# Shaping a helical minibinder against ApaG

The site on ApaG, here a protein from environmental samples, mixes nonpolar and charged side chains across strands, loops and a helix. A binder must cover greasy surface without stripping water from charges that it cannot pair.

Target sequence: MESVLQKKLATFSSSTNGIDVSVVPEYLIEHSDPQTHQFVWAYHVAIKNSSNYTIQILSRHWKIADSNGLRQEIVGEGLVGRKPTLRPGETFDYSSGTPLKTPSGFMSGQFHAIAEACGRFTIEVPAFALDSPLTSEKIH

Starting minibinder, 90 residues: MSEFEKQIEYALELRKKAVEKLDLTEEQKLEMNKVYRRLKLIRDFYRKQSPNGISEEDLKALKSVFENVFNALERTIHEAELRELKKKLQ

Co-folded model of the target and the binder:
């Protein structure tokens, strides 16, 4: 099975205790409206369990900063309504979205998980850029 | 100029020189555009926040993003250089 990590060389990634997280942000031009200060990204998340333990992801904590430094935090149970259990070698992929009032920003976060052998622990999500392309992109 | 800002400017210059000197594929050109946008975003955010004292958390996040972007830049350059070397050996 090919993961999002293998298909996207410019992804943001990190590893915590053998749990690998990657994020691919995608500006959604069709859901955005710069005239009303509405800028929307999808973020595509892949979580791979490269540890020797079975884990279950229970919740997420997102931290978002816009380009003015204005902060938002989101804490919620599950990932897109699910609490996936990942055996060694298994991967869970999902996508979600976030709006900003500025054309760029940064996002980071954590997942909270449990393992039978180790109890509760935190998985770091890599900090990633929420960048928007210009209407005519050129190599600079 | 802070050390971090010097690193960002170095990366911007390295990207610029690579785009000017190397024979990039269309995919590599798109990657270099992503690198530019993200380096500019990091620089602009740092410059906007630093006069008022950038938080330790924000600085850590910016440095993390920078390291990922810089790694992508170096990988793209390396791949382009290998492609050119393989052409010379044909």
């Amino acid at each position: 099975m090919e993961s999002v990590l293998q298909k996207k060389l410019a992804t943001f990634s990190s590893s915590t205790n053998g749990i690998d997280v990657s994020v691919v942000p995608e500006y959604l031009i069709e859901h955005s409206d710069p005239q009303t200060h509405q800028f929307v990204w999808a973020y595509h998340v892949a979580i791979k369990n490269s540890s020797n333990y079975t884990i279950q992801i229970l919740s997420r904590h997102w931290k978002i900063a816009d380009s003015n430094g204005l902060r938002q935090e989101i804490v919620g149970e599950g990932l897109v309504g699910r609490k996936p259990t990942l055996r060694p070698g298994e991967t869970f992929d999902y996508s979600s979205g976030t709006p900003l009032k500025t054309p760029s920003g940064f996002m980071s976060g954590q997942f909270h998980a449990i393992a039978e052998a180790c109890g509760r622990f935190t998985i770091e999500v890599p900090a990633f850029a929420l960048d928007s392309p210009l209407t005519s992109e050129k190599i600079h | 100029m802070s050390e971090f800002e010097k690193q960002i400017e170095y990366a911007l210059e390295l990207r610029k020189k690579a785009v000017e000197k190397l024979d990039l594929t269309e995919e590599q050109k798109l990657e270099m555009n992503k690198v530019y946008r993200r380096l500019k975003l990091i620089r602009d955010f740092y410059r906007k926040q630093s006069p008022n004292g950038i938080s330790e958390e924000d600085l850590k996040a910016l440095k993390s993003v920078f390291e990922n972007v810089f790694n992508a830049l170096e990988r793209t350059i390396h791949e382009a250089e290998l492609r050119e070397l393989k052409k010379k050996l044909q």

All structures and binding effects here came from computation, not experiment. Each mutant was compared with the parent, the best design up to that point. Changed residues are the binder's, and the residues they touch are the target's.

## L41->I + S64->D

L41 in helix 2 lay against target S104, F106 and D131, while S64 in helix 3 grazed A127. The mutant was predicted to bind more weakly and was dropped. It could not be placed reliably on the target, so contacts offered no explanation.

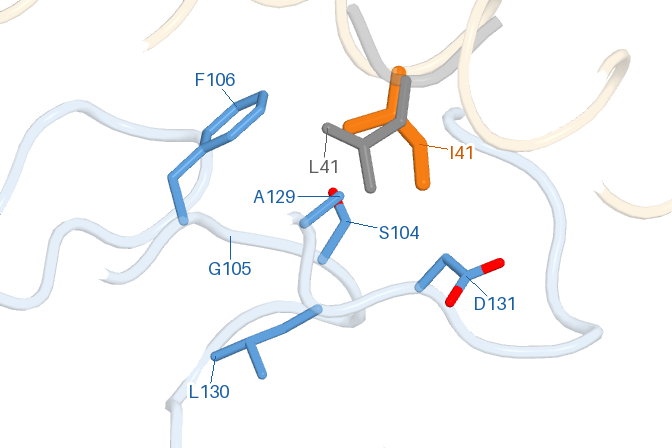
L41->I near target S104, F106 and D131, with the old side chain gray, the new one orange and target residues blue. These views use one predicted model apiece and draw its polar contacts as dashes; the text goes by what most predictions agree on, which may be fewer bonds.

## R38->Y + E79->S

R38 in helix 2 touched target F12 and A129 and formed a salt bridge with D131. E79 in helix 3 had no lasting contact. The predicted effect was positive, and both changes were kept. Y38 covered T11, F12 and A129, while S79 stayed free. A ring may suit this largely nonpolar patch better than a charge, though neither change was tested alone.

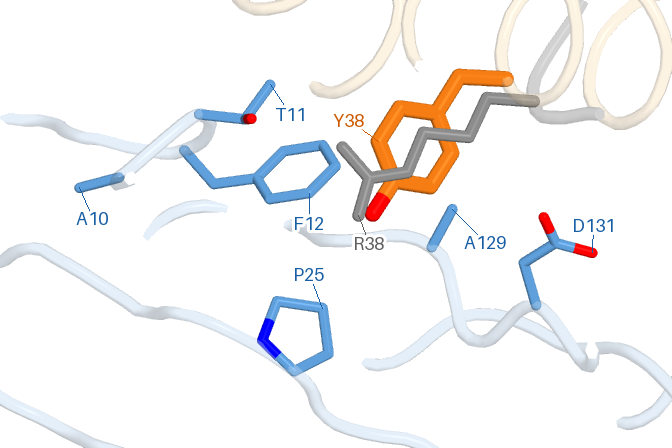
R38->Y near target T11, F12, A129 and D131.

## K34->P

K34 in helix 2 brushed target L9 and T11. Proline was predicted to impair binding and was not kept. P34 rested on L9, but binder N68 lost a hydrogen bond to the backbone of target S13. Proline lacks an amide hydrogen and probably distorted the helix.

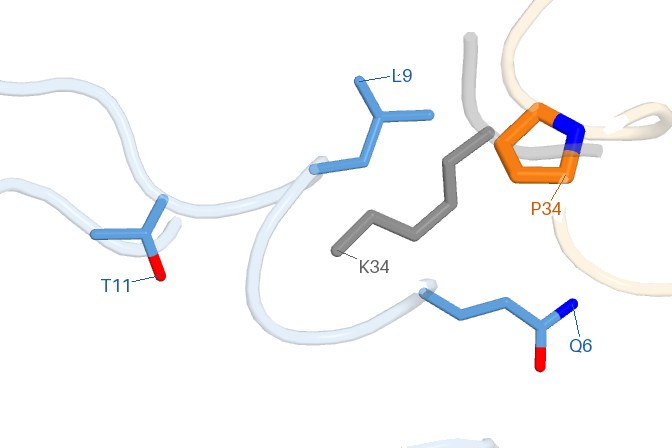
K34->P near target Q6, L9 and T11.

## K48->R + V65->Y

K48 in helix 2 hydrogen-bonded to target N68, and V65 in helix 3 nestled against F106, A127 and F128. The mutant was far inferior by the score, so the parent stood. No reliable complex emerged. Tyrosine may have overfilled the valine's space, although arginine could also have contributed.

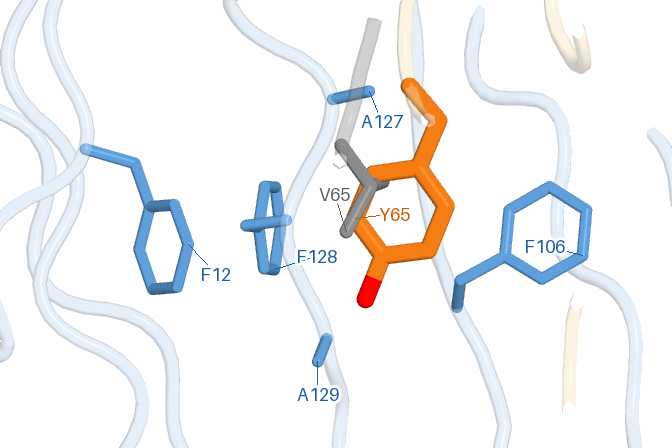
V65->Y near target F106, A127 and F128.

## N68->H

Binder N68 in helix 3 touched target F12 and hydrogen-bonded to the S13 backbone. Histidine was predicted to improve binding and was carried forward. It bonded to the L9 backbone instead and lay against L9 and F12, while binder E31 and Y38 also reached target L9. The ring probably helped by combining a polar bond with broader packing.

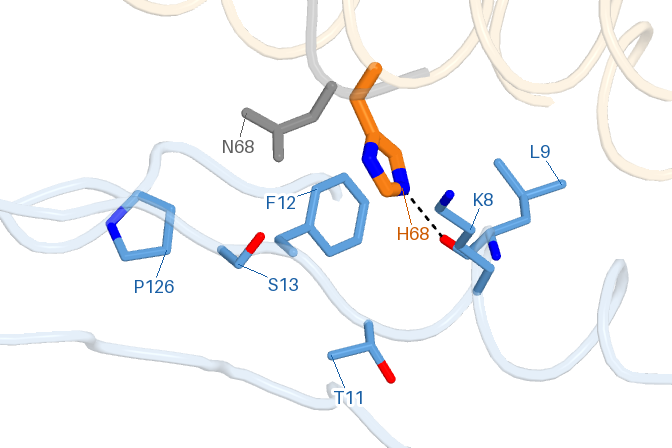
N68->H near target L9, F12 and S13.

## V69->K + A72->I

In helix 3, V69 skimmed target L9 and A72 sat against it. The predicted effect was strongly negative, and the pair was discarded. The binding geometry became uncertain. Either a charge or added bulk beside this leucine might have been responsible.

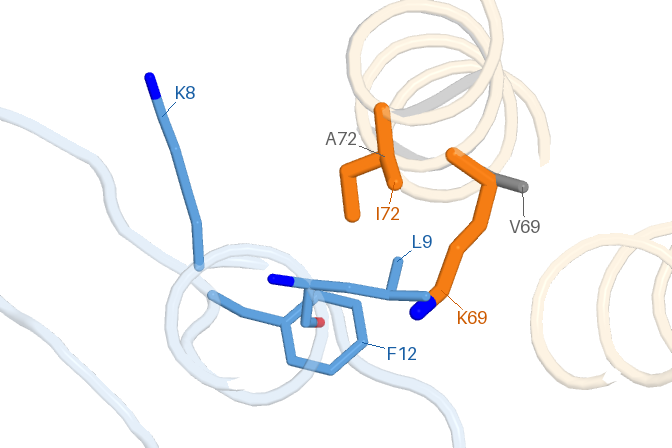
V69->K + A72->I laid onto the parent's pose, near target K8, L9 and F12.

## S64->R + V69->Y

S64 and V69 lightly touched target A127 and L9, respectively. This mutant was predicted to bind far more weakly and was rejected. R64 only grazed E124 and A127. Y69 settled on L9, while binder Y38 left target L9 and F12 and hydrogen-bonded to D131. The new tyrosine may have displaced Y38 from its patch, though the pairing left the cause open.

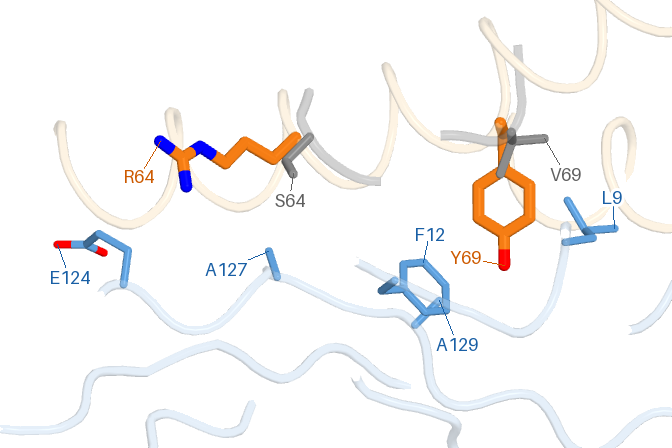
S64->R + V69->Y near target L9, F12, E124 and A127.

## A61->M

A61 in helix 3 scarcely reached target S108 and A127. Methionine was predicted to boost binding and joined the parent. Its longer, flexible side chain met F106, probably burying aromatic surface that alanine had left uncovered.

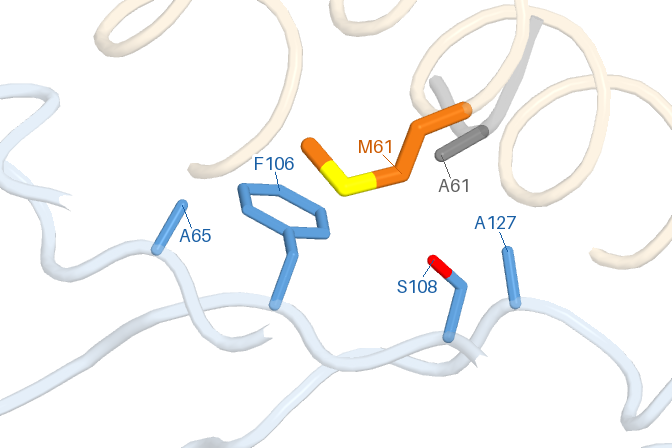
A61->M near target F106, S108 and A127.

## Q28->H + E31->I

In helix 2, Q28 had no stable partner and E31 leaned on target L9. The mutant was predicted to bind more tightly and became the parent. H28 brushed L5, and I31 packed against L5 and Q6. A nonpolar side chain plausibly suited this leucine-bearing target helix, although the gain could not be assigned to either change.

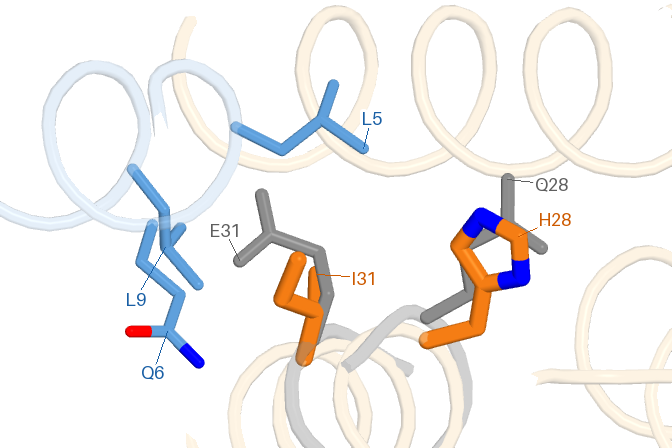
Q28->H + E31->I near target L5, Q6 and L9.

## K48->S + E57->Q

K48 hydrogen-bonded to target N68, and E57 in helix 3 formed salt bridges with K63 and R71. Predicted binding was about the same, and the parent stayed. S48 lost contact, Q57 hydrogen-bonded to K63, and binder Q49 bonded to target R71. The new polar contacts may have offset those lost.

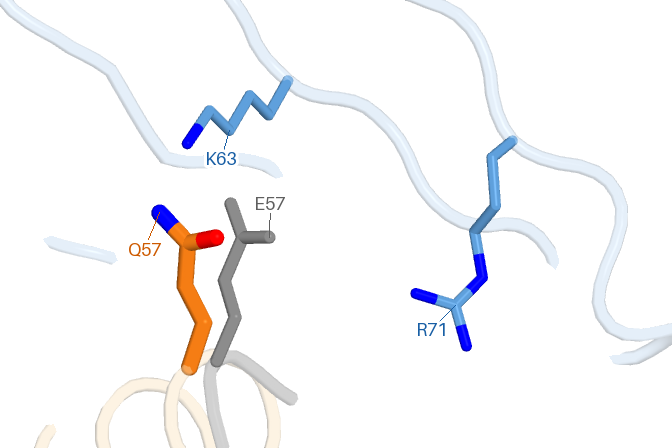
E57->Q near target K63 and R71.

## E20->D + S64->A

E20 in helix 1 made no persistent contact, and S64 grazed target A127. The predicted effect was neutral, and neither change was kept. D20 remained free and A64 still grazed A127, suggesting that neither original side chain contributed much.

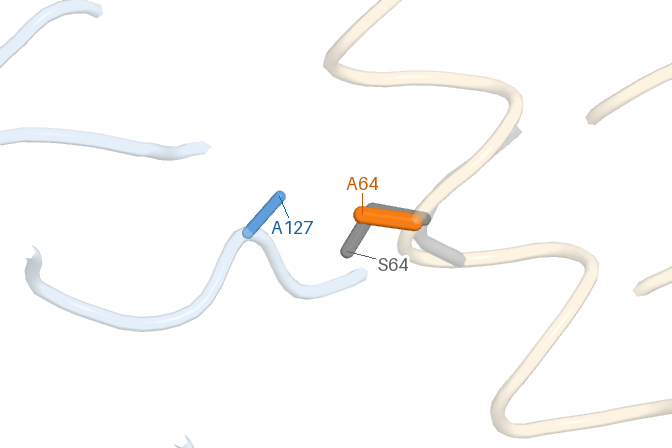
S64->A near target A127.

## D58->V + L62->V

In helix 3, D58 formed a salt bridge with target R71 and L62 touched F106. The mutant was comparable by the score and was set aside. V58 lay against target A65 and R71, and V62 still reached F106. Nonpolar packing may have compensated for the lost ion pair.

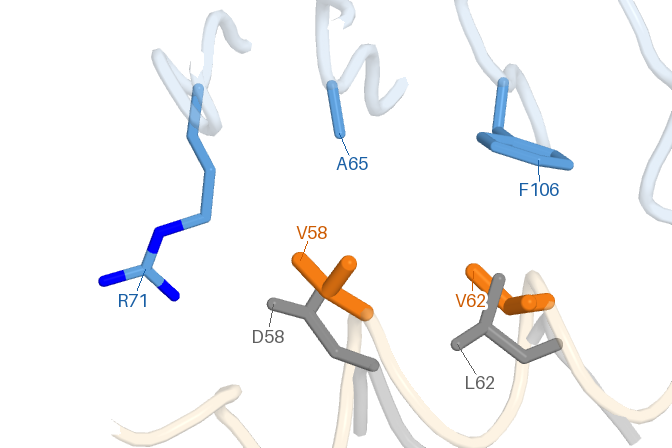
D58->V + L62->V near target A65, R71 and F106.

## E27->G + L30->M

In helix 2, E27 hydrogen-bonded to target S3 and touched Q6, which L30 skimmed. Predicted binding hardly moved, so the parent remained. Both new residues made only glancing contacts, but binder T25 gained a hydrogen bond to target E2, perhaps replacing the lost one.

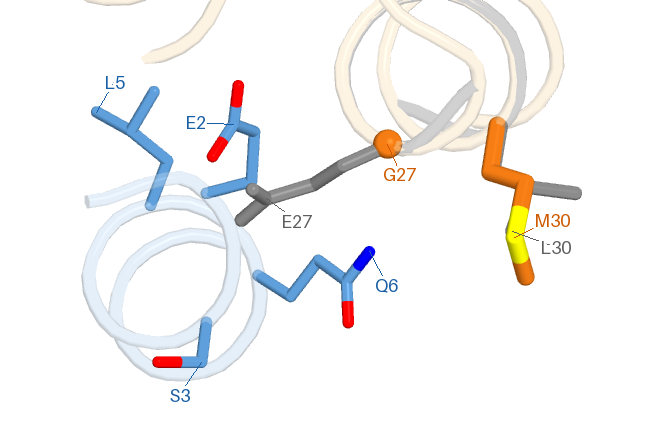
E27->G + L30->M near target E2, S3 and Q6.

## R15->N + R75->L

R15 in helix 1 brushed target I139 and H140, while R75 in helix 3 lay against the like-charged K8. The predicted effect was negligible, and the pair was not adopted. N15 lost contact, and L75 still touched K8. Any repulsion removed may already have been softened by water.

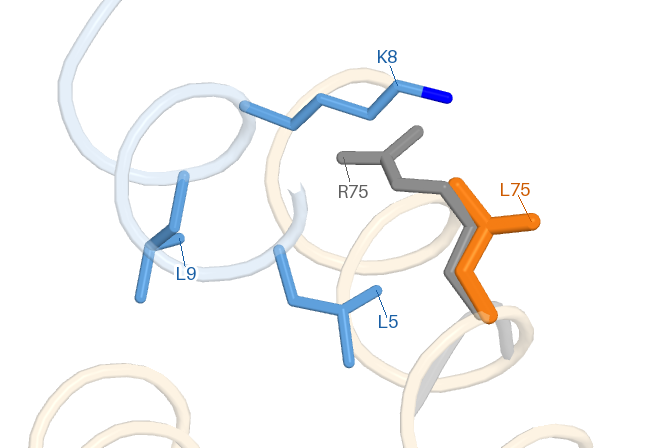
R75->L near target L5, K8 and L9.

## L41->N

L41 rested on target S104 and D131. Asparagine was predicted to bind about equally well, and leucine was retained. N41 touched its neighbors only lightly, while binder R37 and Y38 gained contacts with target T135 and D131, respectively. Leucine's packing therefore seemed replaceable.

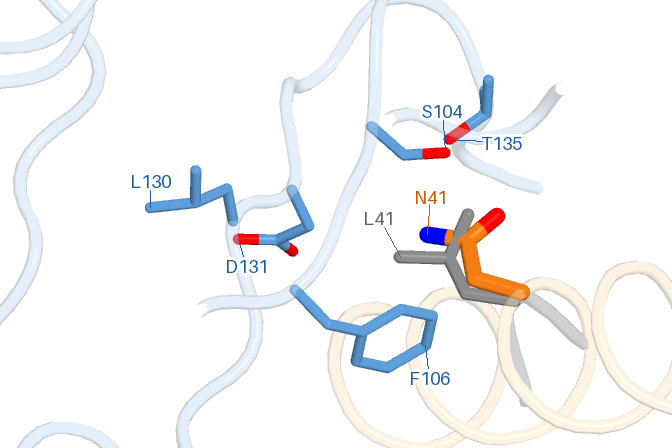
L41->N near target S104, F106, D131 and T135.

## N33->A

N33 in helix 2 skimmed target E137, K138 and I139. Alanine left predicted binding essentially unchanged and was not kept. It settled against I139, apparently too small a contact to matter.

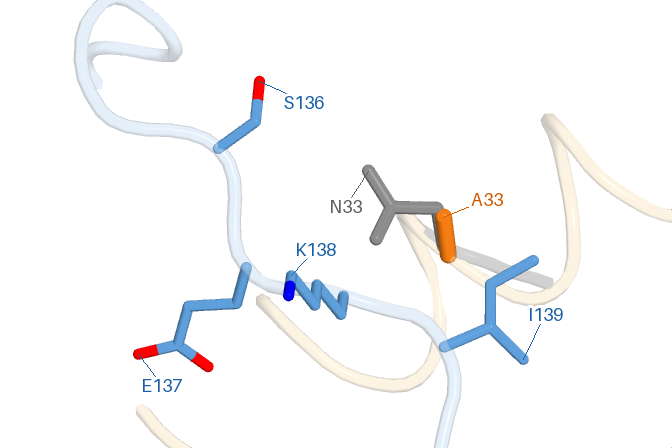
N33->A near target E137, K138 and I139.

## I31->D + N33->A

I31 covered target L5 and Q6, and N33 skimmed the loop from E137 to I139. The pair was predicted to diminish binding and was dropped. D31 kept both neighbors and hydrogen-bonded to the Q6 backbone, A33 grazed E137, and binder E27 lost its bond to target S3. Since N33->A alone had been neutral, aspartate was the likely cause, perhaps through the cost of dehydrating a charge beside L5.

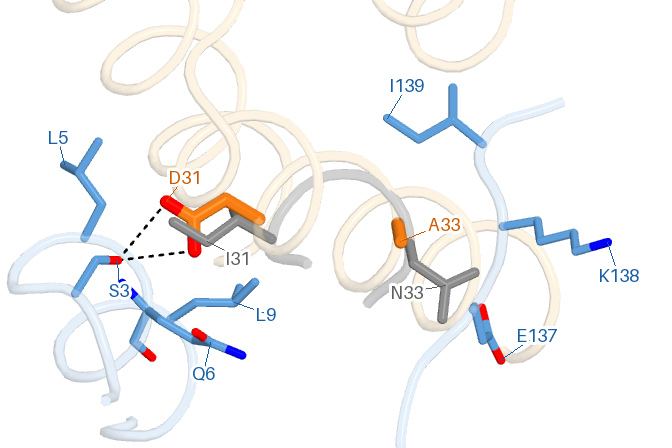
I31->D + N33->A near target L5, Q6 and E137.

## L41->K + L62->M

L41 touched target S104 and D131, and L62 touched F106. The mutant was inferior by the score, and the parent stood. K41 added a salt bridge with D131, but M62 no longer held F106. Lost packing or a partly buried lysine may have outweighed the new ion pair.

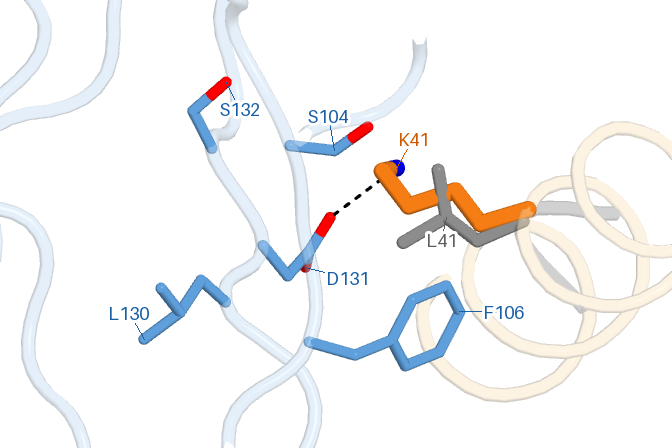
L41->K near target S104, F106 and D131.

## S55->D

S55, in a binder loop, hydrogen-bonded to target R71. The predicted effect was neutral, and serine stayed. D55 formed a salt bridge with R71, which may have added little because binder E57 and D58 already paired with that arginine.

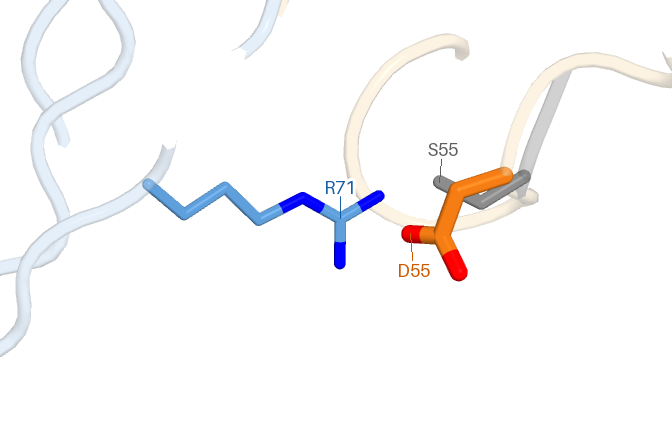
S55->D near target R71.

## The resulting design

The best design carried Q28->H + E31->I + R38->Y + A61->M + N68->H + E79->S. It was predicted to bind far more tightly than the start, with a confidently modelled interface.

Final sequence: MSEFEKQIEYALELRKKAVEKLDLTEEHKLIMNKVYRYLKLIRDFYRKQSPNGISEEDLKMLKSVFEHVFNALERTIHSAELRELKKKLQ

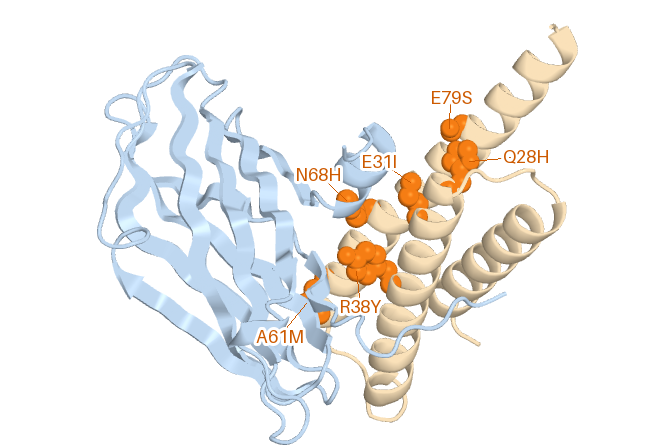
The final complex, with the target pale blue, the binder pale orange and side chains that differ from the start as orange spheres.

## What this target wants

The predictions favored covering two nonpolar patches. Target F106 was surrounded by hydrophobic binder residues I42, F45, M61, L62 and V65. Target L5, L9 and F12 were met by aliphatic I31, aromatic Y38, small A72 and H68, which also offered a hydrogen bond. Methionine at 61 and histidine at 68 had the clearest support, each having been tested alone.

Polar contacts bordered these patches: binder R37 with target D131, binder K48 with target N68, and binder E57 and D58 with target R71. Adding or removing salt bridges brought no consistent predicted benefit.

The predictions argued against proline at binder position 34 and aspartate at 31. Large side chains at 65, 69 and 72, or a charge at 69, accompanied the steepest predicted losses. Those changes came only in pairs, so they are risks to avoid rather than established causes, as are isoleucine or lysine at 41, methionine at 62 and a charge at 64.